# Mutating a minibinder against a DUF3368 domain-containing protein

The target was a DUF3368 domain-containing protein from Gammaproteobacteria.

Target sequence: MTDQRLIISNTGQLITLEKMTDGYGFIRKLYDLILIPPTVLEELFQGQFVSAEAYLQHYAVADLLEVVEVNQKISPELEPLDIGEQEAIQLALQRGLPLLIEEEAGRTVARQLGVSISGIAGQVLKAFQENLLTAEEALNKLHELFTSRRINTRIYQGLVKTVRQKG

Starting binder: SSEELIRELVKQAMEIFYKELQKNSGDEWQREQWEKLLEAYNNKDYEEAIYIMTEVQDSISDPADRKEFHRLKSQAMIHKF

Folding the sequences together gives this model.
Amino acid sequence: MTDQRLIISNTGQLITLEKMTDGYGFIRKLYDLILIPPTVLEELFQGQFVSAEAYLQHYAVADLLEVVEVNQKISPELEPLDIGEQEAIQLALQRGLPLLIEEEAGRTVARQLGVSISGIAGQVLKAFQENLLTAEEALNKLHELFTSRRINTRIYQGLVKTVRQKG
Amino acid sequence: SSEELIRELVKQAMEIFYKELQKNSGDEWQREQWEKLLEAYNNKDYEEAIYIMTEVQDSISDPADRKEFHRLKSQAMIHKF
């Protein structure tokens, strides 16, 4: 039996993929499905597309993004966060799955609740470590994240050096 | 928890570097990096710890130790970033 590779994401991390060269194509190398709460899908298409279906067709991600309802009560620790973050973190708790999230306030609360987290920059390193990207491809993606200000200079330099280091 | 995973990964990597430091007891640079690394770890500043670990990795002389150090650091980075 082959287990599906699953992850959860908030809106911000999917927007990061939208703005990367072949961002959604890259993430498909790591995951079979990205699970998102309904609020995240709404945030993705609003203001740019007439419907969720138009968004999914434009990025060709109807088979990658899966909308999953948040069935549990939102944990009290999540109350200070915006609704998309609340639902993404609660879904990760509900499913026992890792979460892609960028903002430090959300990351802090997610970690406190025991959710395994990462960001797109960490996923680039993961894909390189799993031989799903060449060093050149990984370095190019890290540079895109740096120039779009998704990672700061110190994080960028550390990841670049790590890609270049031999164990 | 996710923070405990990062902490344990960093701690295990630090043990490898400490082993190298003991072999090179007169190396002032490695000793200075160890002091900074230990301070970052004790303060739970794992971003700083990872930065220092990246700077010291190439100074680990044993190839098997360096490879395991790299693996531990990379896993910590994946979960941290």

All structures and binding changes here are a model's predictions, not experimental observations.

Trial 1. K80Y/F81V left computed binding about level, so the starting design remained the incumbent. At the binder's C-terminus, tyrosine removed a positive charge near the target's R111 and added a backbone hydrogen bond to it. Valine lost F81's backbone bond to the target's G119, but packed against A121 and L159 as well as I155. These gains and losses may have cancelled.

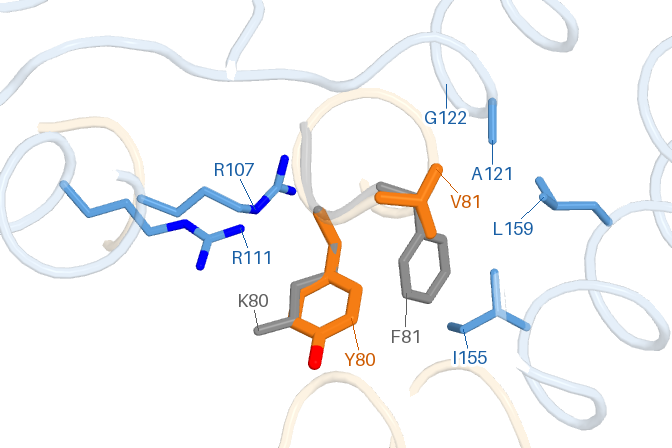
K80Y/F81V near the target's R107, R111 and I155, with old side chains gray, new ones orange and target residues blue. These views use one predicted model apiece and draw its polar contacts as dashes; only those that persist from model to model count as bonds in the text.

Trial 2. S2R/Q57L sent computed binding sharply down. Arginine, in helix 1, lay against the target's G114–S116 loop, which serine had only grazed. Leucine, in helix 3, touched the target's Q165 as glutamine had. Elsewhere, the binder's H70 and K73 stopped packing against the target's T162, a possible source of the drop.

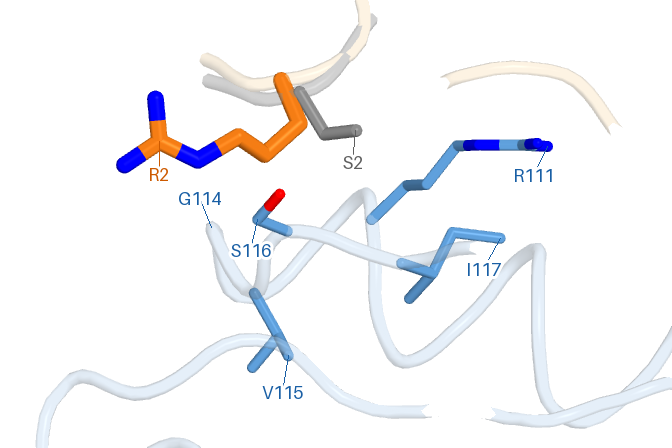
S2R beside the target's R111 and G114–I117.

Trial 3. T54S/Q57L scored far below the incumbent. Serine kept the backbone hydrogen bond to the target's Q165 but, lacking threonine's methyl group, no longer packed against K161. The binder's E47 and K73 also lost packing. Q57L had now appeared in both large drops, making it a suspect, though it was never tested alone.

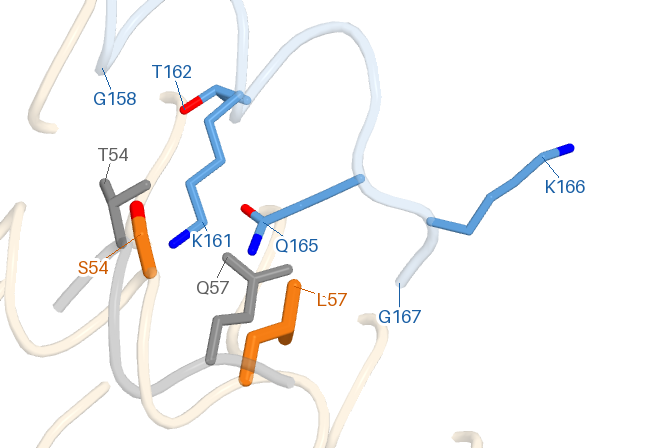
T54S/Q57L near the target's K161, T162 and Q165.

Trial 4. With T54I/K73N, computed binding went up, and this design became the incumbent. Isoleucine kept threonine's contacts and also reached the target's G158, where the absence of a side chain leaves room for a nonpolar group. Asparagine, in helix 4, gave up K73's hydrogen bonds to the target's T162 and Q165. Meanwhile, the binder's H70 gained a bond to T162's backbone, and its S74 met the target's Q129. A closer fit seems plausible, but neither mutation can take sole credit.

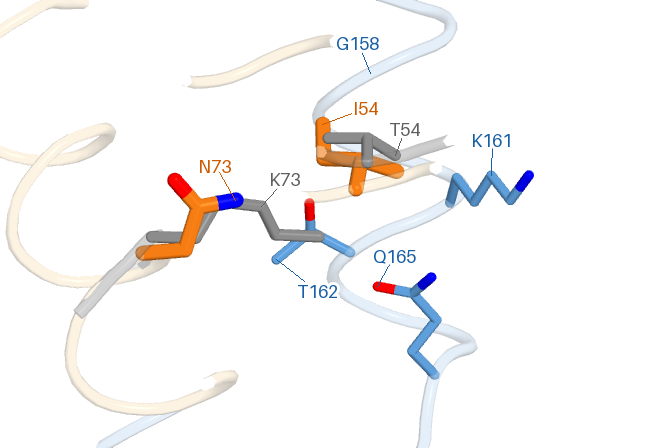
T54I/K73N near the target's G158, K161, T162 and Q165.

Trial 5. E48S/K80E was computed to be strongly unfavorable. Glutamate at 80 turned a likely repulsion from the target's R111 into a salt bridge, although backbone bonds to R111 and R107 were lost at the binder's tail. In helix 3, serine abandoned E48's salt bridge with the target's R154. The new charge pair apparently could not cover these losses.

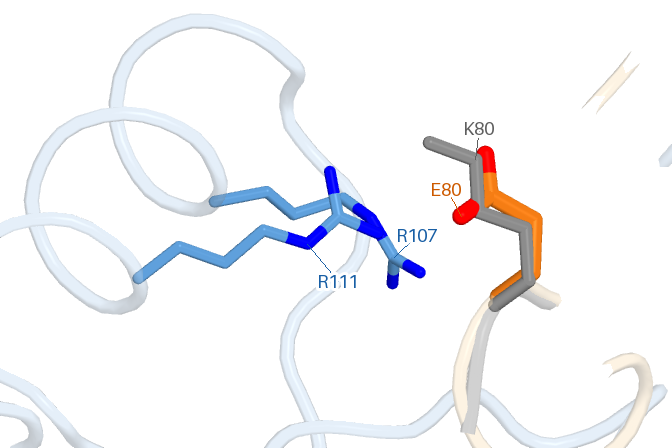
K80E beside the target's R107 and R111.

Trial 6. Computed binding fell steeply with S2P/E48Y. Proline settled against the target's G114–S116 loop, while tyrosine only brushed R154. As in the previous trial, the binder had lost the negative charge facing that arginine, which was the likelier cause.

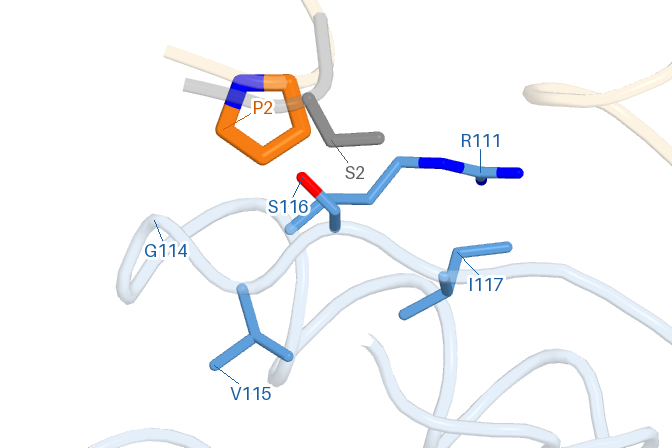
S2P beside the target's R111 and G114–I117.

Trial 7. Y51H/E55F scored below the incumbent. Both positions lie in helix 3. Histidine still rested on the target's R154, as tyrosine had, but phenylalanine made no lasting contact where E55 had formed a salt bridge with the target's K161. The binder's S74 also left Q129. The broken charge pair was the most obvious cost.

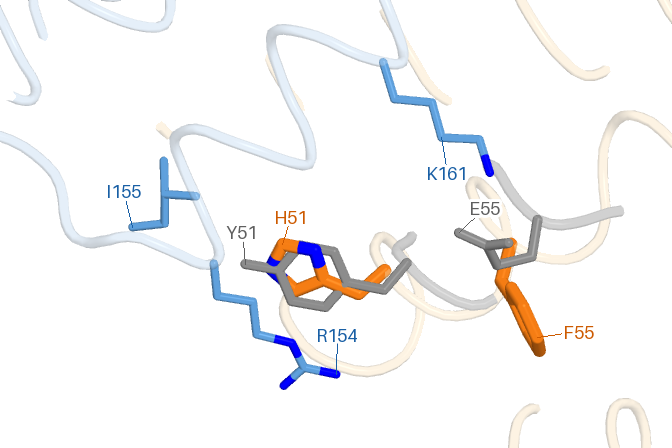
Y51H/E55F near the target's R154, I155 and K161.

Trial 8. Q57T/H70Y raised computed binding and became the incumbent, carrying T54I/K73N forward. Threonine stayed against the target's Q165 but lost a bond to K166's backbone. Tyrosine, in helix 4, kept histidine's bond to the target's T162 backbone, added one to Q129, and packed against Q129, T162, Q165 and K166. A large ring with a polar tip suits such a patch, and probably helped. The binder's H79 also gained a hydrogen bond to the target's S116, and its S2 met R111.

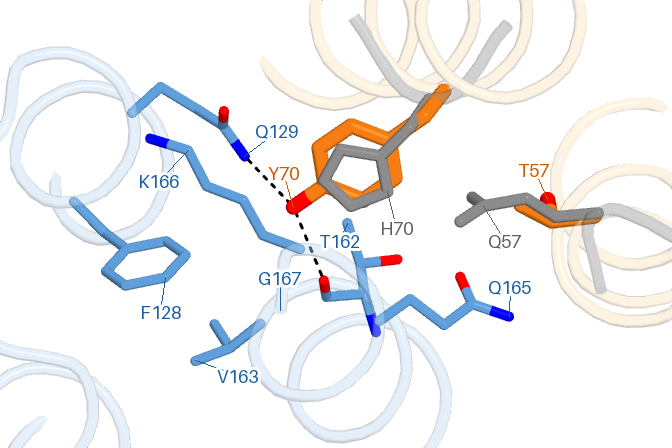
Q57T/H70Y near the target's Q129, T162, Q165 and K166.

Trial 9. E47S/E55F was computed to be highly unfavorable. Position 47, in helix 3, hardly met the target before or after. This time phenylalanine did pack against the target's K161, but the salt bridge was gone again. That suggested this lysine was better served by an opposite charge than by a ring.

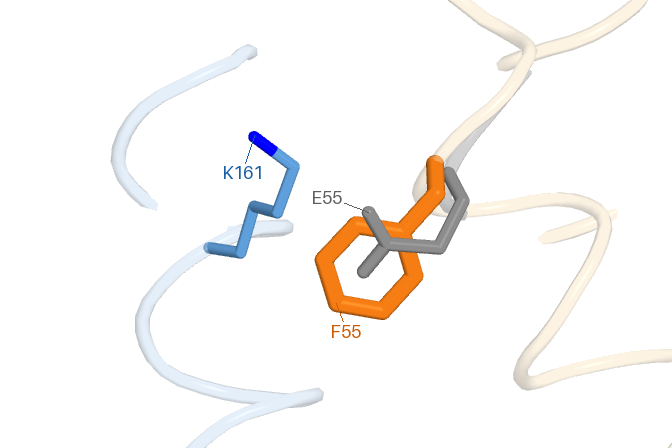
E55F beside the target's K161.

Trial 10. E55D/F81H took computed binding far down. Aspartate preserved the salt bridge with the target's K161. Histidine kept phenylalanine's contacts with the target's R107, G119 and I155, and added a backbone bond to G122. The contacts did not explain the drop, though a polar ring may be a poor match for the nonpolar I155.

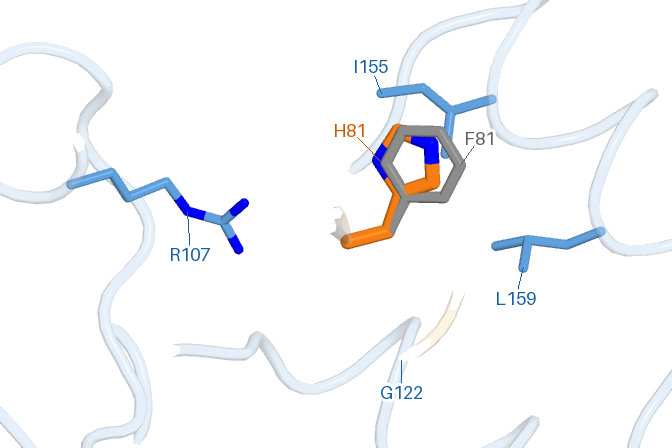
F81H near the target's R107, G122, I155 and L159.

Trial 11. D58N/I78H scored well below the incumbent. Position 58, in helix 3, only skimmed the target's Q165 either way. In helix 4, histidine kept isoleucine's backbone bond to the target's S118 and its packing against L125 and K126. With the contacts unchanged, one guess is that the leucine and the lysine's hydrocarbon stem prefer a greasier partner.

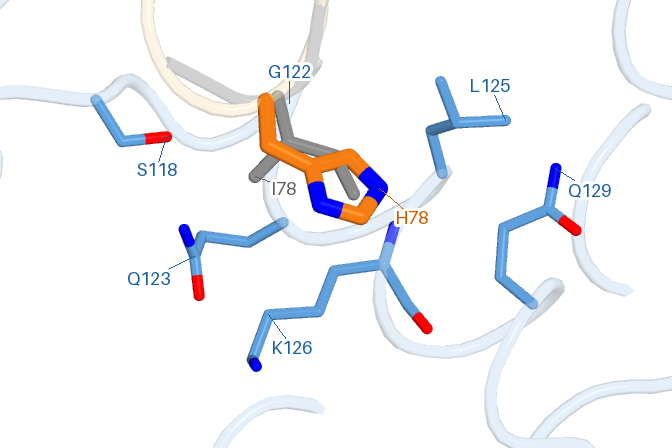
I78H near the target's S118, L125 and K126.

Trial 12. Computed binding dropped heavily with E48Q/F81H. Glutamine reduced the salt bridge with the target's R154 to a hydrogen bond, and histidine sat much as in trial 10. The binder's M77 lost the target's L125 and T162 while gaining G158, and its H79 lost S116. Both mutations echoed earlier drops, so either could have been responsible.

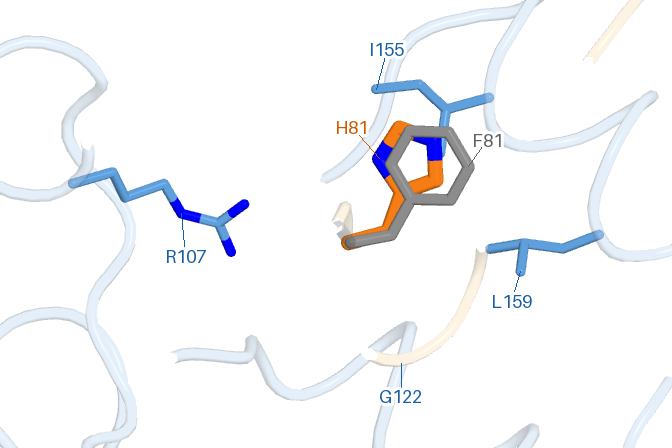
F81H beside the target's R107, G122, I155 and L159.

Trial 13. I78A/H79M was computed to be unfavorable. Alanine kept the backbone bond to the target's S118 but was too short to reach L125 and K126. Methionine lost H79's hydrogen bond to the target's S116 and only grazed the loop. Either loss could have weakened helix 4's predicted hold.

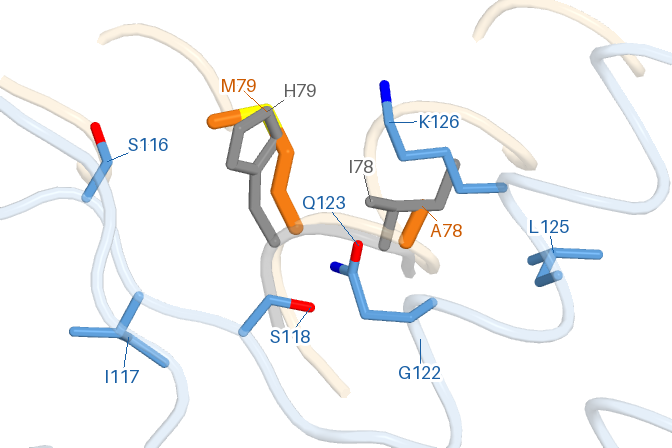
I78A/H79M near the target's S116, S118, L125 and K126.

Trial 14. S1D/S2P scored about even with the incumbent, which stayed. Aspartate at the binder's N-terminus, like serine, scarcely reached the target's R111. Proline exchanged S2's contact with R111 for the G114–S116 loop, and the binder's H79 lost its bond to the target's S116. Proline's apparent harmlessness here pointed further toward E48Y as the problem in trial 6.

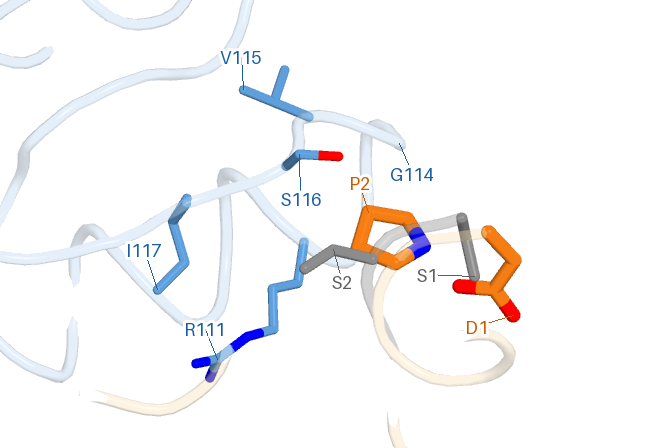
S1D/S2P beside the target's R111 and G114–I117.

Trial 15. E55D/T57H made little difference to computed binding and was not kept. Aspartate maintained the salt bridge with the target's K161, and histidine took over threonine's packing against Q165. Charge seemed to matter more than length at 55, shifting suspicion for trial 10 toward F81H.

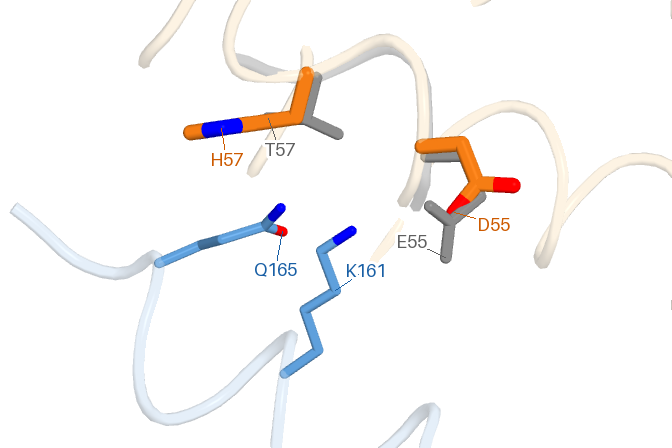
E55D/T57H beside the target's K161 and Q165.

Trial 16. E48K/Y70F scored far below the incumbent. Lysine replaced the partner of the target's R154 with a like charge and made no stable contact. Phenylalanine retained tyrosine's packing but, without the hydroxyl, lost the hydrogen bonds to the target's Q129 and T162. Both changes plausibly hurt.

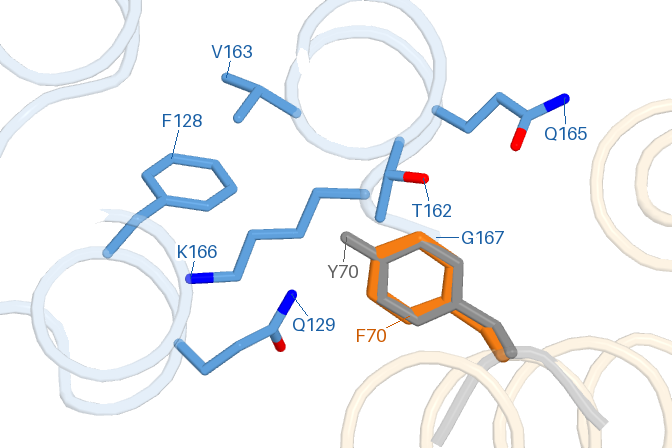
Y70F near the target's Q129, T162, Q165 and K166.

The best design was the one from trial 8, carrying T54I/Q57T/H70Y/K73N. It scored above the starting binder, and its interface was predicted with confidence.

Final binder: SSEELIRELVKQAMEIFYKELQKNSGDEWQREQWEKLLEAYNNKDYEEAIYIMIEVTDSISDPADRKEFYRLNSQAMIHKF

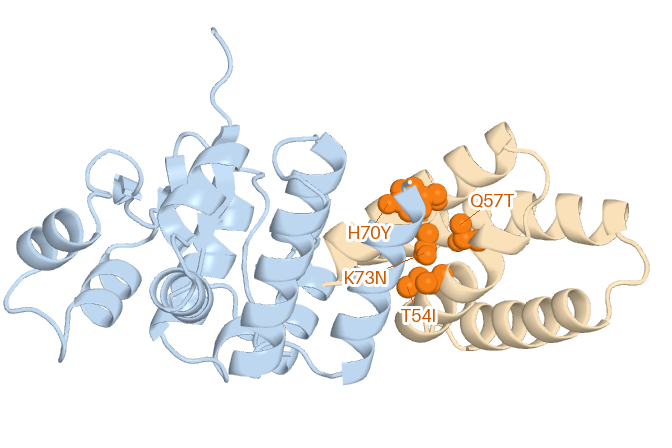
The final complex, with the target pale blue, the binder pale orange and the mutated side chains as orange spheres.

Because mutations came in pairs, what this target wants at each position is an inference. On the binder's helix 3, the predictions favor glutamate at 48 for the target's R154, with Y51 packed against the same arginine, and either acidic residue at 55 for K161. They also favor isoleucine at 54 against G158 and K161, while threonine or histidine appears acceptable at 57 beside Q165.

On the binder's helix 4 and tail, the predictions favor tyrosine at 70, bonding to the target's Q129 and T162, and nonpolar side chains at 78 and 81 against L125 and I155. M77, never mutated, adds packing on the target's L125, L159 and T162, and the binder's last residues supply backbone bonds to R107, R111, S118 and G119. The predictions argue against removing the negative charge at 48 or 55, placing leucine at 57, shrinking 54 or 78, and putting histidine at 78 or 81.